# Fitting a nanobody to a mixed polar and nonpolar surface

An exposed β-sheet poses a problem of mixed chemistry: a binder must cover its nonpolar side chains without leaving nearby polar groups stripped of water and short of partners. The site studied here, on a diacylglyceryl transferase from an unclassified Micavibrio, combined aromatic, aliphatic and charged strand residues with largely polar loops. All structures and outcomes below came from computation, not from experiment.

The target sequence, possibly one domain of the protein: MQEWFETIQEDHNPIDNVEEVLNAHNWTFSRPTNEELMLEVQGKYGKYNLFFIWQEEFNALQFGCHYDITVSPENMDNAHSALLSMNEHLWMGHFDLPNETRTPIFRYTCMLRAASMSGASEMIEDIVDAALMQCERYYSVFKLFNEDHVTLNESNVSLALMETVGQS

The starting nanobody (VHH): EVQLVESGGGLVQPGGSLRLSCTTSTSTFFIFIRGWYRQAPGKQRELVASIHSNGTADYADSMKGRFTISRDNARNTVFLEMNNLTTEDTAVYYCNALRMVNITSYRDYWGQGTQVTVSS

Co-folded model of the target and the binder:
């Protein structure tokens, strides 16, 4: 009875767990709404904007890690091709390059229910760590597409990808 | 939910300068692109300049060198410095913001516009 009643009334917002993780690491963040949180993280080569959005209707926590790079319009086709190659090597998550922003993002969406909130903080840490690792790995490749005046070809893109993927 | 307020328009002589400003009434969280568009009577609305949250600016070719877009994130304000104005720059100037509404989608928000008139 009591356990049944508590389970039914237990409403968890995973953004609260994100806050707990970030506070434990002394990371500064902004939470403009109960369902939205963002922070800036300094990487080795540049800065990232990390976003968390709770979609309660779907029990889905959306995560995005945005580069500080804007792909030039003339390089968008080549950037999309390189992005497909990067995604083939990912075991989780994926890169996206929306036309609206021309900014590469790494994103991951996971389903969370109240009963599966155990371990949510560890999962959030793992998502952030994996995302930052992949974003750092491919930063130089996306940076190539930032130049408005540089004409890129498949050779230049292939060489950059080989350096990040580590061919044997 | 995002409200944009333009200011700085008005009457100016050819060769003159104006500074337009656009302030959001709320935080610029999740706003990735801020921009200026203009529409002259009988013409289509056209991009003037835009600025990404990371500072990257884009200009329409005809504006390059005369106009400068910049931002002040602490004041939630974006600016358009317009120099060397001609009568062909006469138009209503609209502020624009592109906000992420979830990781997979974005929404445009528009101000009501501010009139710029260049005449002798």
């Amino acid at each position: 009875m009591q356990e049944w009643f508590e389970t039914i009334q237990e409403d968890h917002n995973p953004i609260d767990n994100v806050e707990e993780v970030l506070n434990a690491h002394n990371w500064t963040f902004s939470r403009p709404t109960n369902e939205e949180l963002m922070l800036e993280v300094q990487g080795k080569y540049g800065k990232y904007n990390l976003f968390f959005i709770w979609q309660e209707e779907f029990n889905a926590l959306q995560f995005g890690c945005h580069y500080d790079i804007t792909v030039s319009p003339e390089n968008m086709d080549n950037a999309h091709s390189a992005l497909l190659s990067m995604n083939e090597h990912l075991w989780m998550g994926h890169f996206d390059l929306p036309n609206e922003t021309r900014t590469p993002i790494f994103r991951y969406t996971c389903m969370l229910r109240a009963a599966s909130m155990s371990g949510a903080s560890e999962m959030i840490e793992d998502i952030v760590d994996a995302a930052l690792m992949q974003c750092e790995r491919y930063y130089s490749v996306f940076k190539l597409f930032n130049e408005d005046h540089v004409t890129l070809n498949e050779s230049n893109v292939s060489l950059a990808l080989m350096e990040t993927v580590g061919q044997s | 939910e995002v409200q944009l307020v333009e200011s700085g328009g008005g009457l100016v002589q050819p060769g003159g300068s104006l500074r337009l400003s656009c302030t959001t009434s709320t935080s610029t969280f999740f706003i990735f692109i801020r921009g200026w568009y203009r529409q002259a009577p009988g013409k289509q609305r056209e991009l003037v300049a835009s600025i990404h949250s990371n500072g990257t600016a884009d200009y329409a070719d005809s504006m390059k060198g005369r106009f400068t877009i910049s931002r002040d994130n602490a004041r939630n304000t974006v600016f358009l410095e317009m120099n060397n104005l001609t009568t062909e720059d006469t138009a209503v100037y609209y502020c624009n913001a592109l906000r992420m509404v979830n990781i997979t989608s974005y929404r445009d928000y528009w101000g009501q516009g501010t009139q710029v008139t260049v005449s002798s």

All three binding loops of the nanobody reached the site. In CDR1, F29, F30 and F32 covered a patch that included target M38, F51 and I53. CDR2 made mostly polar contacts with target D68, T70, R102 and T103. In CDR3, R99 formed a salt bridge with target E36, while M100 and I103 rested on the strands.

Each mutant carried replacements in the binder and was compared with the reference, the best design up to that point.

## 1. F30R/L98Y/T104I

The F30R/L98Y/T104I mutant was dropped, as it was predicted to bind far worse than the starting design. Binder F30 had lain against target E36, L37, M38, F51 and I53, L98 had met target E100, and T104 had grazed target Q62 and R107. The mutant could not be placed reliably, so its contacts were unknown. A charged arginine in a largely nonpolar patch was one plausible cause among the three replacements.

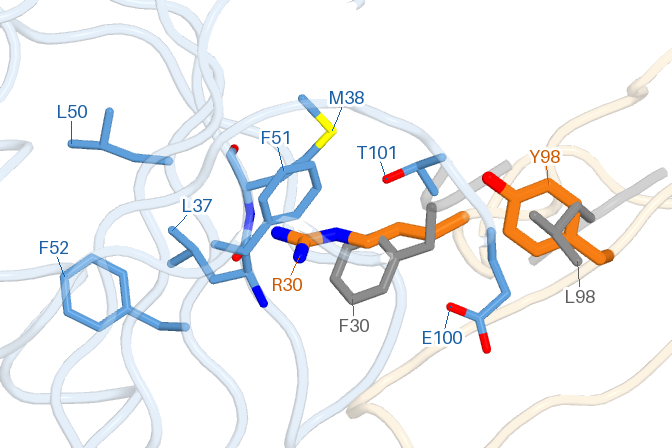
F30R and L98Y are laid onto the earlier pose near target M38, F51 and E100, with old side chains gray, new ones orange and target residues blue. The close-ups each come from a single predicted structure, whose polar contacts are dashed; some don't hold up in repeat predictions, and the text doesn't count them.

## 2. F29A/I33V

Against the reference, F29A/I33V won on predicted affinity by a wide margin and became the new reference. Binder F29 had covered target S30, P32 and M38, whereas alanine kept only M38. Binder position 33 skimmed target E100 both before and after. Elsewhere, binder H52 gained a hydrogen bond to the backbone of target T101, M100 reached target I53, and the I103 backbone bonded to target Q62. Removing bulk may have let the loops settle better, although neither replacement was tested alone.

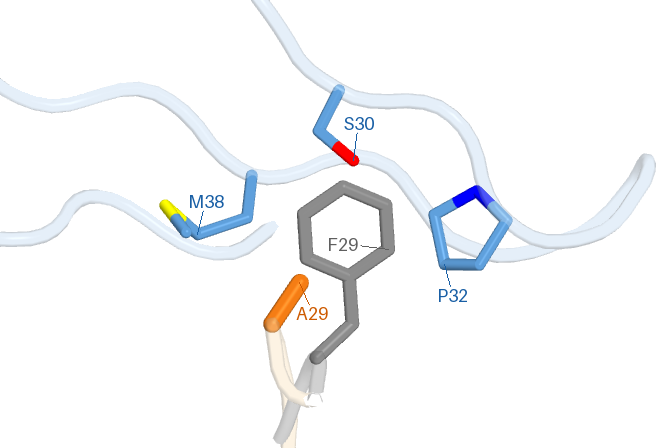
F29A is shown beside target S30, P32 and M38.

## 3. S27G/Y106F

S27G/Y106F was classed as strongly affinity-reducing in the prediction and was discarded. Binder S27 had brushed target S30 and P32, and Y106 had rested on target P98, E100 and T101. No trustworthy pose emerged. Glycine might have loosened CDR1, but the old contacts did not explain so large a loss.

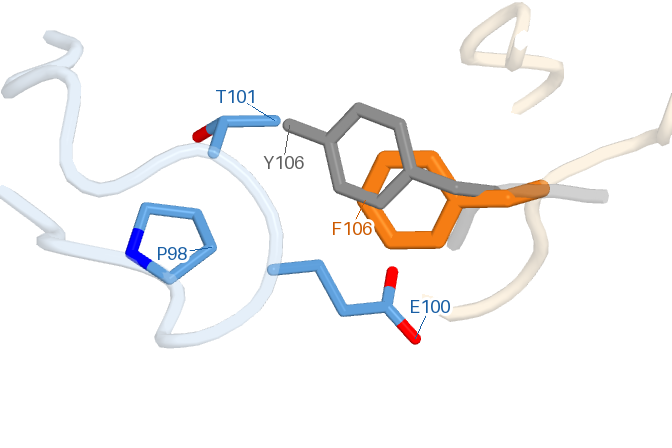
Y106F is shown with target P98, E100 and T101.

## 4. F30Q/V33I/T104V

For F30Q/V33I/T104V, the modelled affinity declined steeply, and the reference stood. Binder F30 had spanned target P32, E36, L37, M38, F51 and I53, while V33 and T104 made only glancing contact. The mutant had no dependable pose. Exchanging a broad aromatic face for a polar amide, which is costly to take out of water, seemed the likeliest cause.

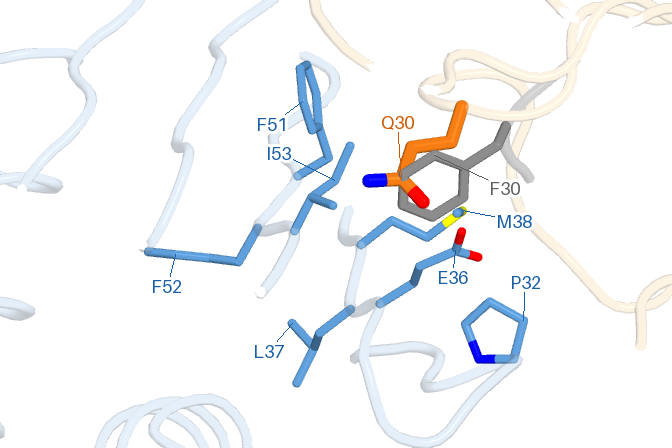
F30Q is shown among target P32, M38, F51 and I53.

## 5. A29K/F30Y

With A29K/F30Y introduced, the computed affinity fell sharply, and neither replacement was kept. Binder K29 still met target M38. Y30 retained target P32, M38 and F51 but lost E36, L37 and I53. In CDR3, M100 left target I53, and I103 lost its backbone bond to target Q62. The added hydroxyl, the longer neighbor or both may have unsettled the fit.

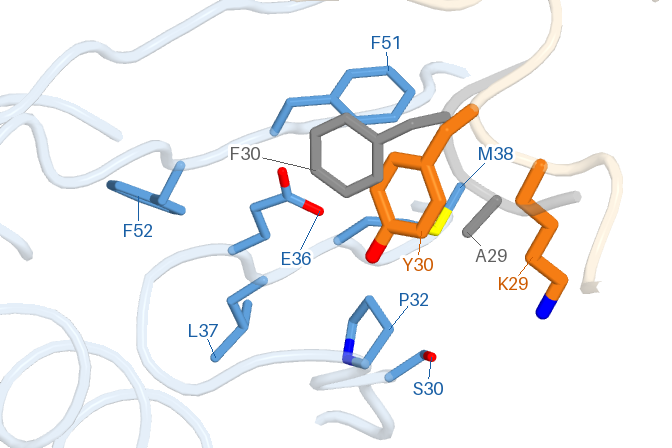
A29K and F30Y are shown near target P32, M38 and F51.

## 6. F30D/F32L

Carrying F30D/F32L, the binder was expected to bind far less readily, and the mutant was set aside. Binder F30 had covered the patch around target F51 and I53, and F32 had touched target F51, H66 and T101. With both rings gone, no reliable complex was found. Aspartate probably suited this spot poorly, being short, charged and close to the acidic target E36.

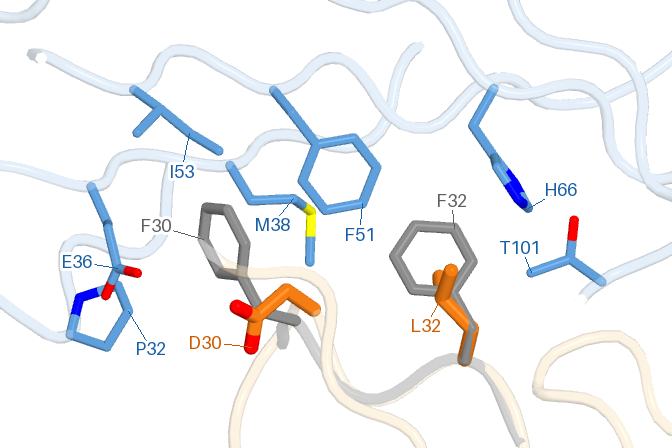
F30D and F32L are laid onto the earlier pose beside target E36, F51, I53 and H66.

## 7. F30L/V101L/I103V

The F30L/V101L/I103V mutant was rejected, with much weaker predicted binding. Binder L30 reached only target E36 and F51. V103 kept target Q62 and R107 but gave up F63, G64, I105 and the backbone bond to Q62. Binder position 101 stayed marginal, and M100 lost target I53. Every replacement preserved nonpolar character, which suggested that size and shape mattered too.

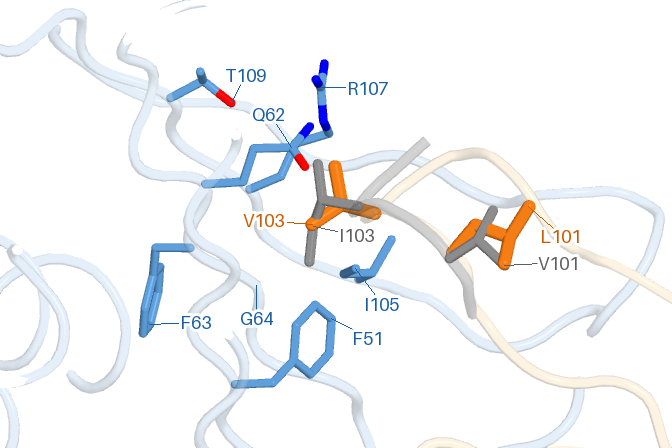
I103V and V101L are shown with target Q62, F63, G64, I105 and R107.

## 8. F30L/N54M

Against the reference, F30L/N54M lost heavily on modelled affinity and was not carried forward. Binder L30 again met only target E36 and F51. N54 had hydrogen-bonded to target T70 and the D68 backbone; methionine merely leaned on target N49 and D68. The backbone bond from binder I103 to target Q62 also disappeared. Both reduced packing and lost polar bonds could have contributed.

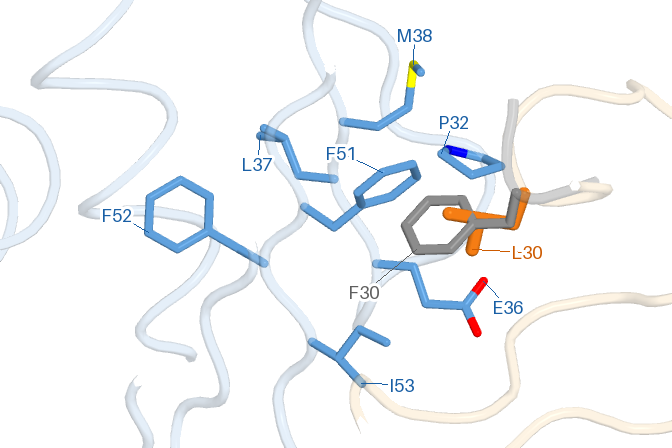
F30L is shown with target E36, M38, F51 and I53.

## 9. T104G/Y106F

T104G/Y106F was predicted to be affinity-enhancing and became the reference. Binder F106 kept the tyrosine's contacts with target P98, E100 and T101, while G104 lightly touched target P98 and I105 as well as R107. Binder N102 gained hydrogen bonds to target Q55 and Q62, and M100 traded target I53 for H66. Glycine may have freed CDR3 to adjust. Because Y106F was tolerated here, S27G became the stronger suspect in mutant 3.

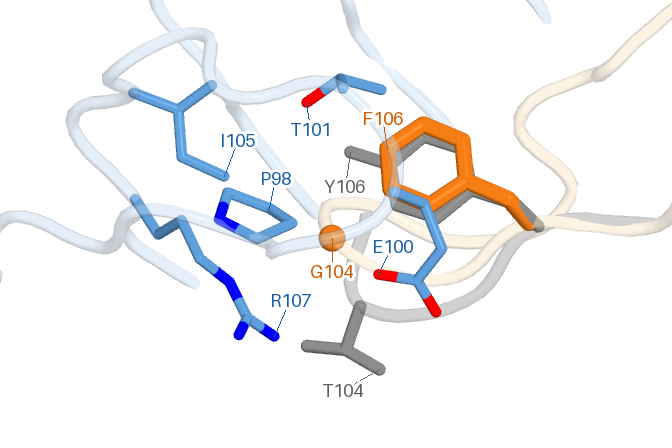
T104G and Y106F are shown with target P98, E100, T101, I105 and R107.

## 10. F32M/A57L/N102Q

For F32M/A57L/N102Q, the computed affinity improved, and all three replacements entered the reference. Binder M32 held target F51 and T101 but released H66. Position 57 made no lasting contact before or after, and Q102 lacked the asparagine's bonds to target Q55 and Q62. Binder T56 gained a hydrogen bond to target T70, while I103 lost its bond to target Q62. These mixed changes did not readily explain the gain.

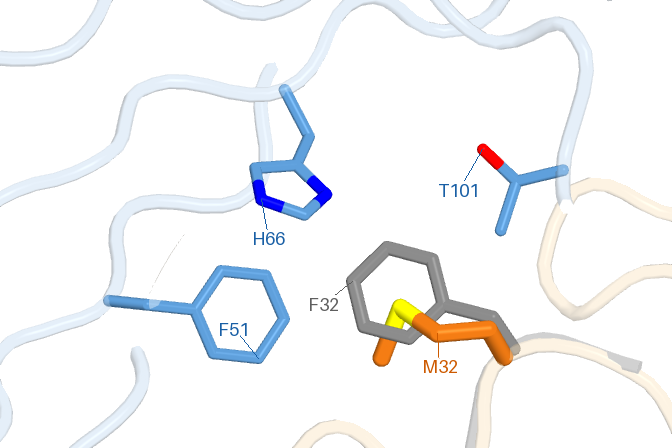
F32M is shown beside target F51, H66 and T101.

## 11. F30Y/M32T/L57K

With F30Y/M32T/L57K introduced, the predicted affinity fell far below that of the reference, which was retained. Binder Y30 kept the ring's contacts, added target M38 and hydrogen-bonded to the backbone of target L37 and F52. However, T32 lost target F51 and scarcely reached T101, and A29 moved from target M38 to P32. Binder K57 made no steady contact. The new bonds apparently could not offset the costs, which may have included burying a hydroxyl and shortening residue 32.

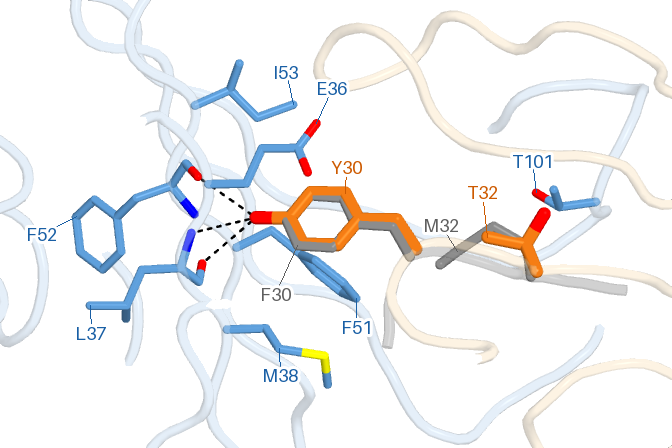
F30Y and M32T are shown with target L37, F51, F52 and T101.

## 12. A29D/D58T

Bearing A29D/D58T, the binder was expected to bind about as before, so the reference stayed. Binder D29 exchanged packing on target M38 for a hydrogen bond to target S30. T58 gave up the salt bridge to target R102, while H52 gained a bond to target T103 and lost packing against T101. Gains and losses may have cancelled, or each may have been small.

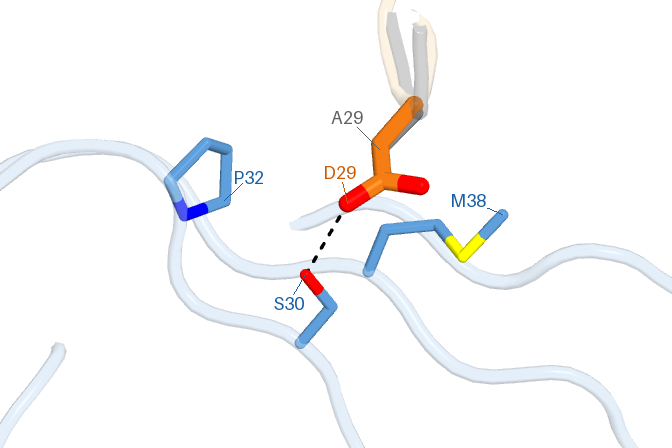
A29D is shown near target S30, P32 and M38.

## 13. S27R/V101F

The S27R/V101F mutant was dropped because it bound far worse in the model. Binder S27 had only skimmed target S30 and P32, and V101 target I53 and Q55. Arginine still grazed target P32, but phenylalanine found no steady partner. The whole binder shifted, with M32 losing target F51 and T101, and H52 no longer resting on T101. Extra bulk at the rim may have displaced more central contacts.

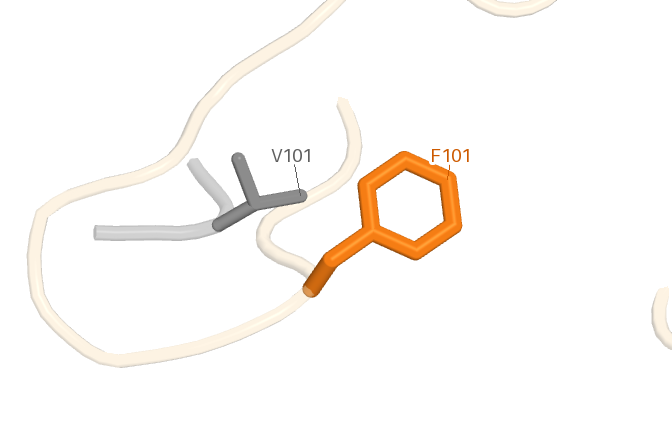
V101F is shown with the old binder laid onto the new pose and no target residue close enough to draw.

## 14. D58E/I103W

Against the reference, D58E/I103W lost by a wide margin on computed affinity and was discarded. Binder E58 preserved the salt bridge to target R102. W103 added target H66, I105 and a hydrogen bond to the F63 backbone, but lost target I53 and a backbone bond to R107. Binder H52 also lost its bond to the target T101 backbone. The large indole may have made its new contacts at the expense of the overall fit.

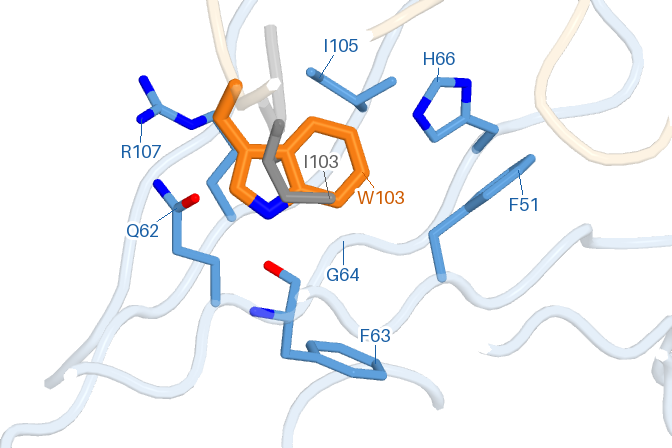
I103W is shown among target F51, F63, H66, I105 and R107.

## 15. S27I/G104I

S27I/G104I was modelled as strongly affinity-reducing and was not kept. Binder S27 had lightly touched target S30 and P32, and G104 target P98, I105 and R107. The mutant could not be positioned with confidence. A bulky, β-branched isoleucine may have crowded either loop or restricted its backbone.

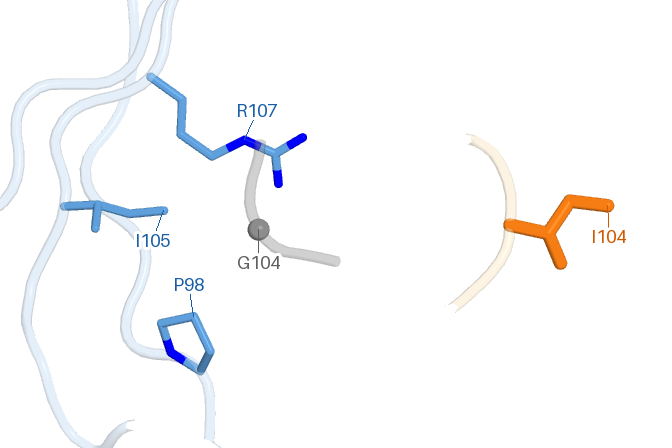
G104I is laid onto the earlier pose near target P98, I105 and R107.

## What this target wanted from a binder

The best design was mutant 10, which had accumulated F29A/F32M/I33V/A57L/N102Q/T104G/Y106F. It was predicted to bind far better than the start, with a confidently modelled interface.

Its sequence: EVQLVESGGGLVQPGGSLRLSCTTSTSTAFIMVRGWYRQAPGKQRELVASIHSNGTLDYADSMKGRFTISRDNARNTVFLEMNNLTTEDTAVYYCNALRMVQIGSFRDYWGQGTQVTVSS

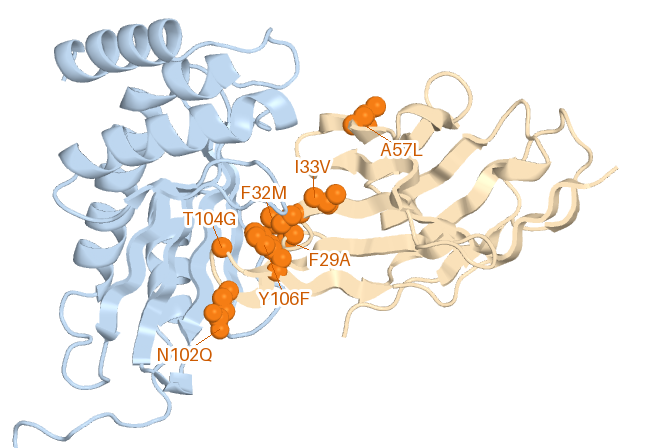
The final complex is shown with the target pale blue, the binder pale orange and the side chains that differ from the start as orange spheres.

The predictions favored closely fitted nonpolar side chains over the strands: phenylalanine at binder position 30 against target F51 and I53, isoleucine at 103 against target Q62 to G64, and methionines at 32 and 100 on target F51. An aromatic ring at binder position 106 covered target P98, E100 and T101 and needed no hydroxyl.

Around this core, the favored design kept hydrogen bonds from binder H52, N54 and T56 to target loops, along with salt bridges from R99 to target E36 and from D58 to target R102, although the latter was lost in a mutant that tied. It also had small residues at binder positions 27, 29 and 104.

The predictions disfavored replacing binder F30 or S27, resizing I103, enlarging V101, shortening residue 32 to threonine, and putting valine or isoleucine at 104. Since every mutant combined replacements, these preferences remained inferences. Added contacts alone did not ensure better predicted binding, which seemed to depend on how well the three loops fitted together.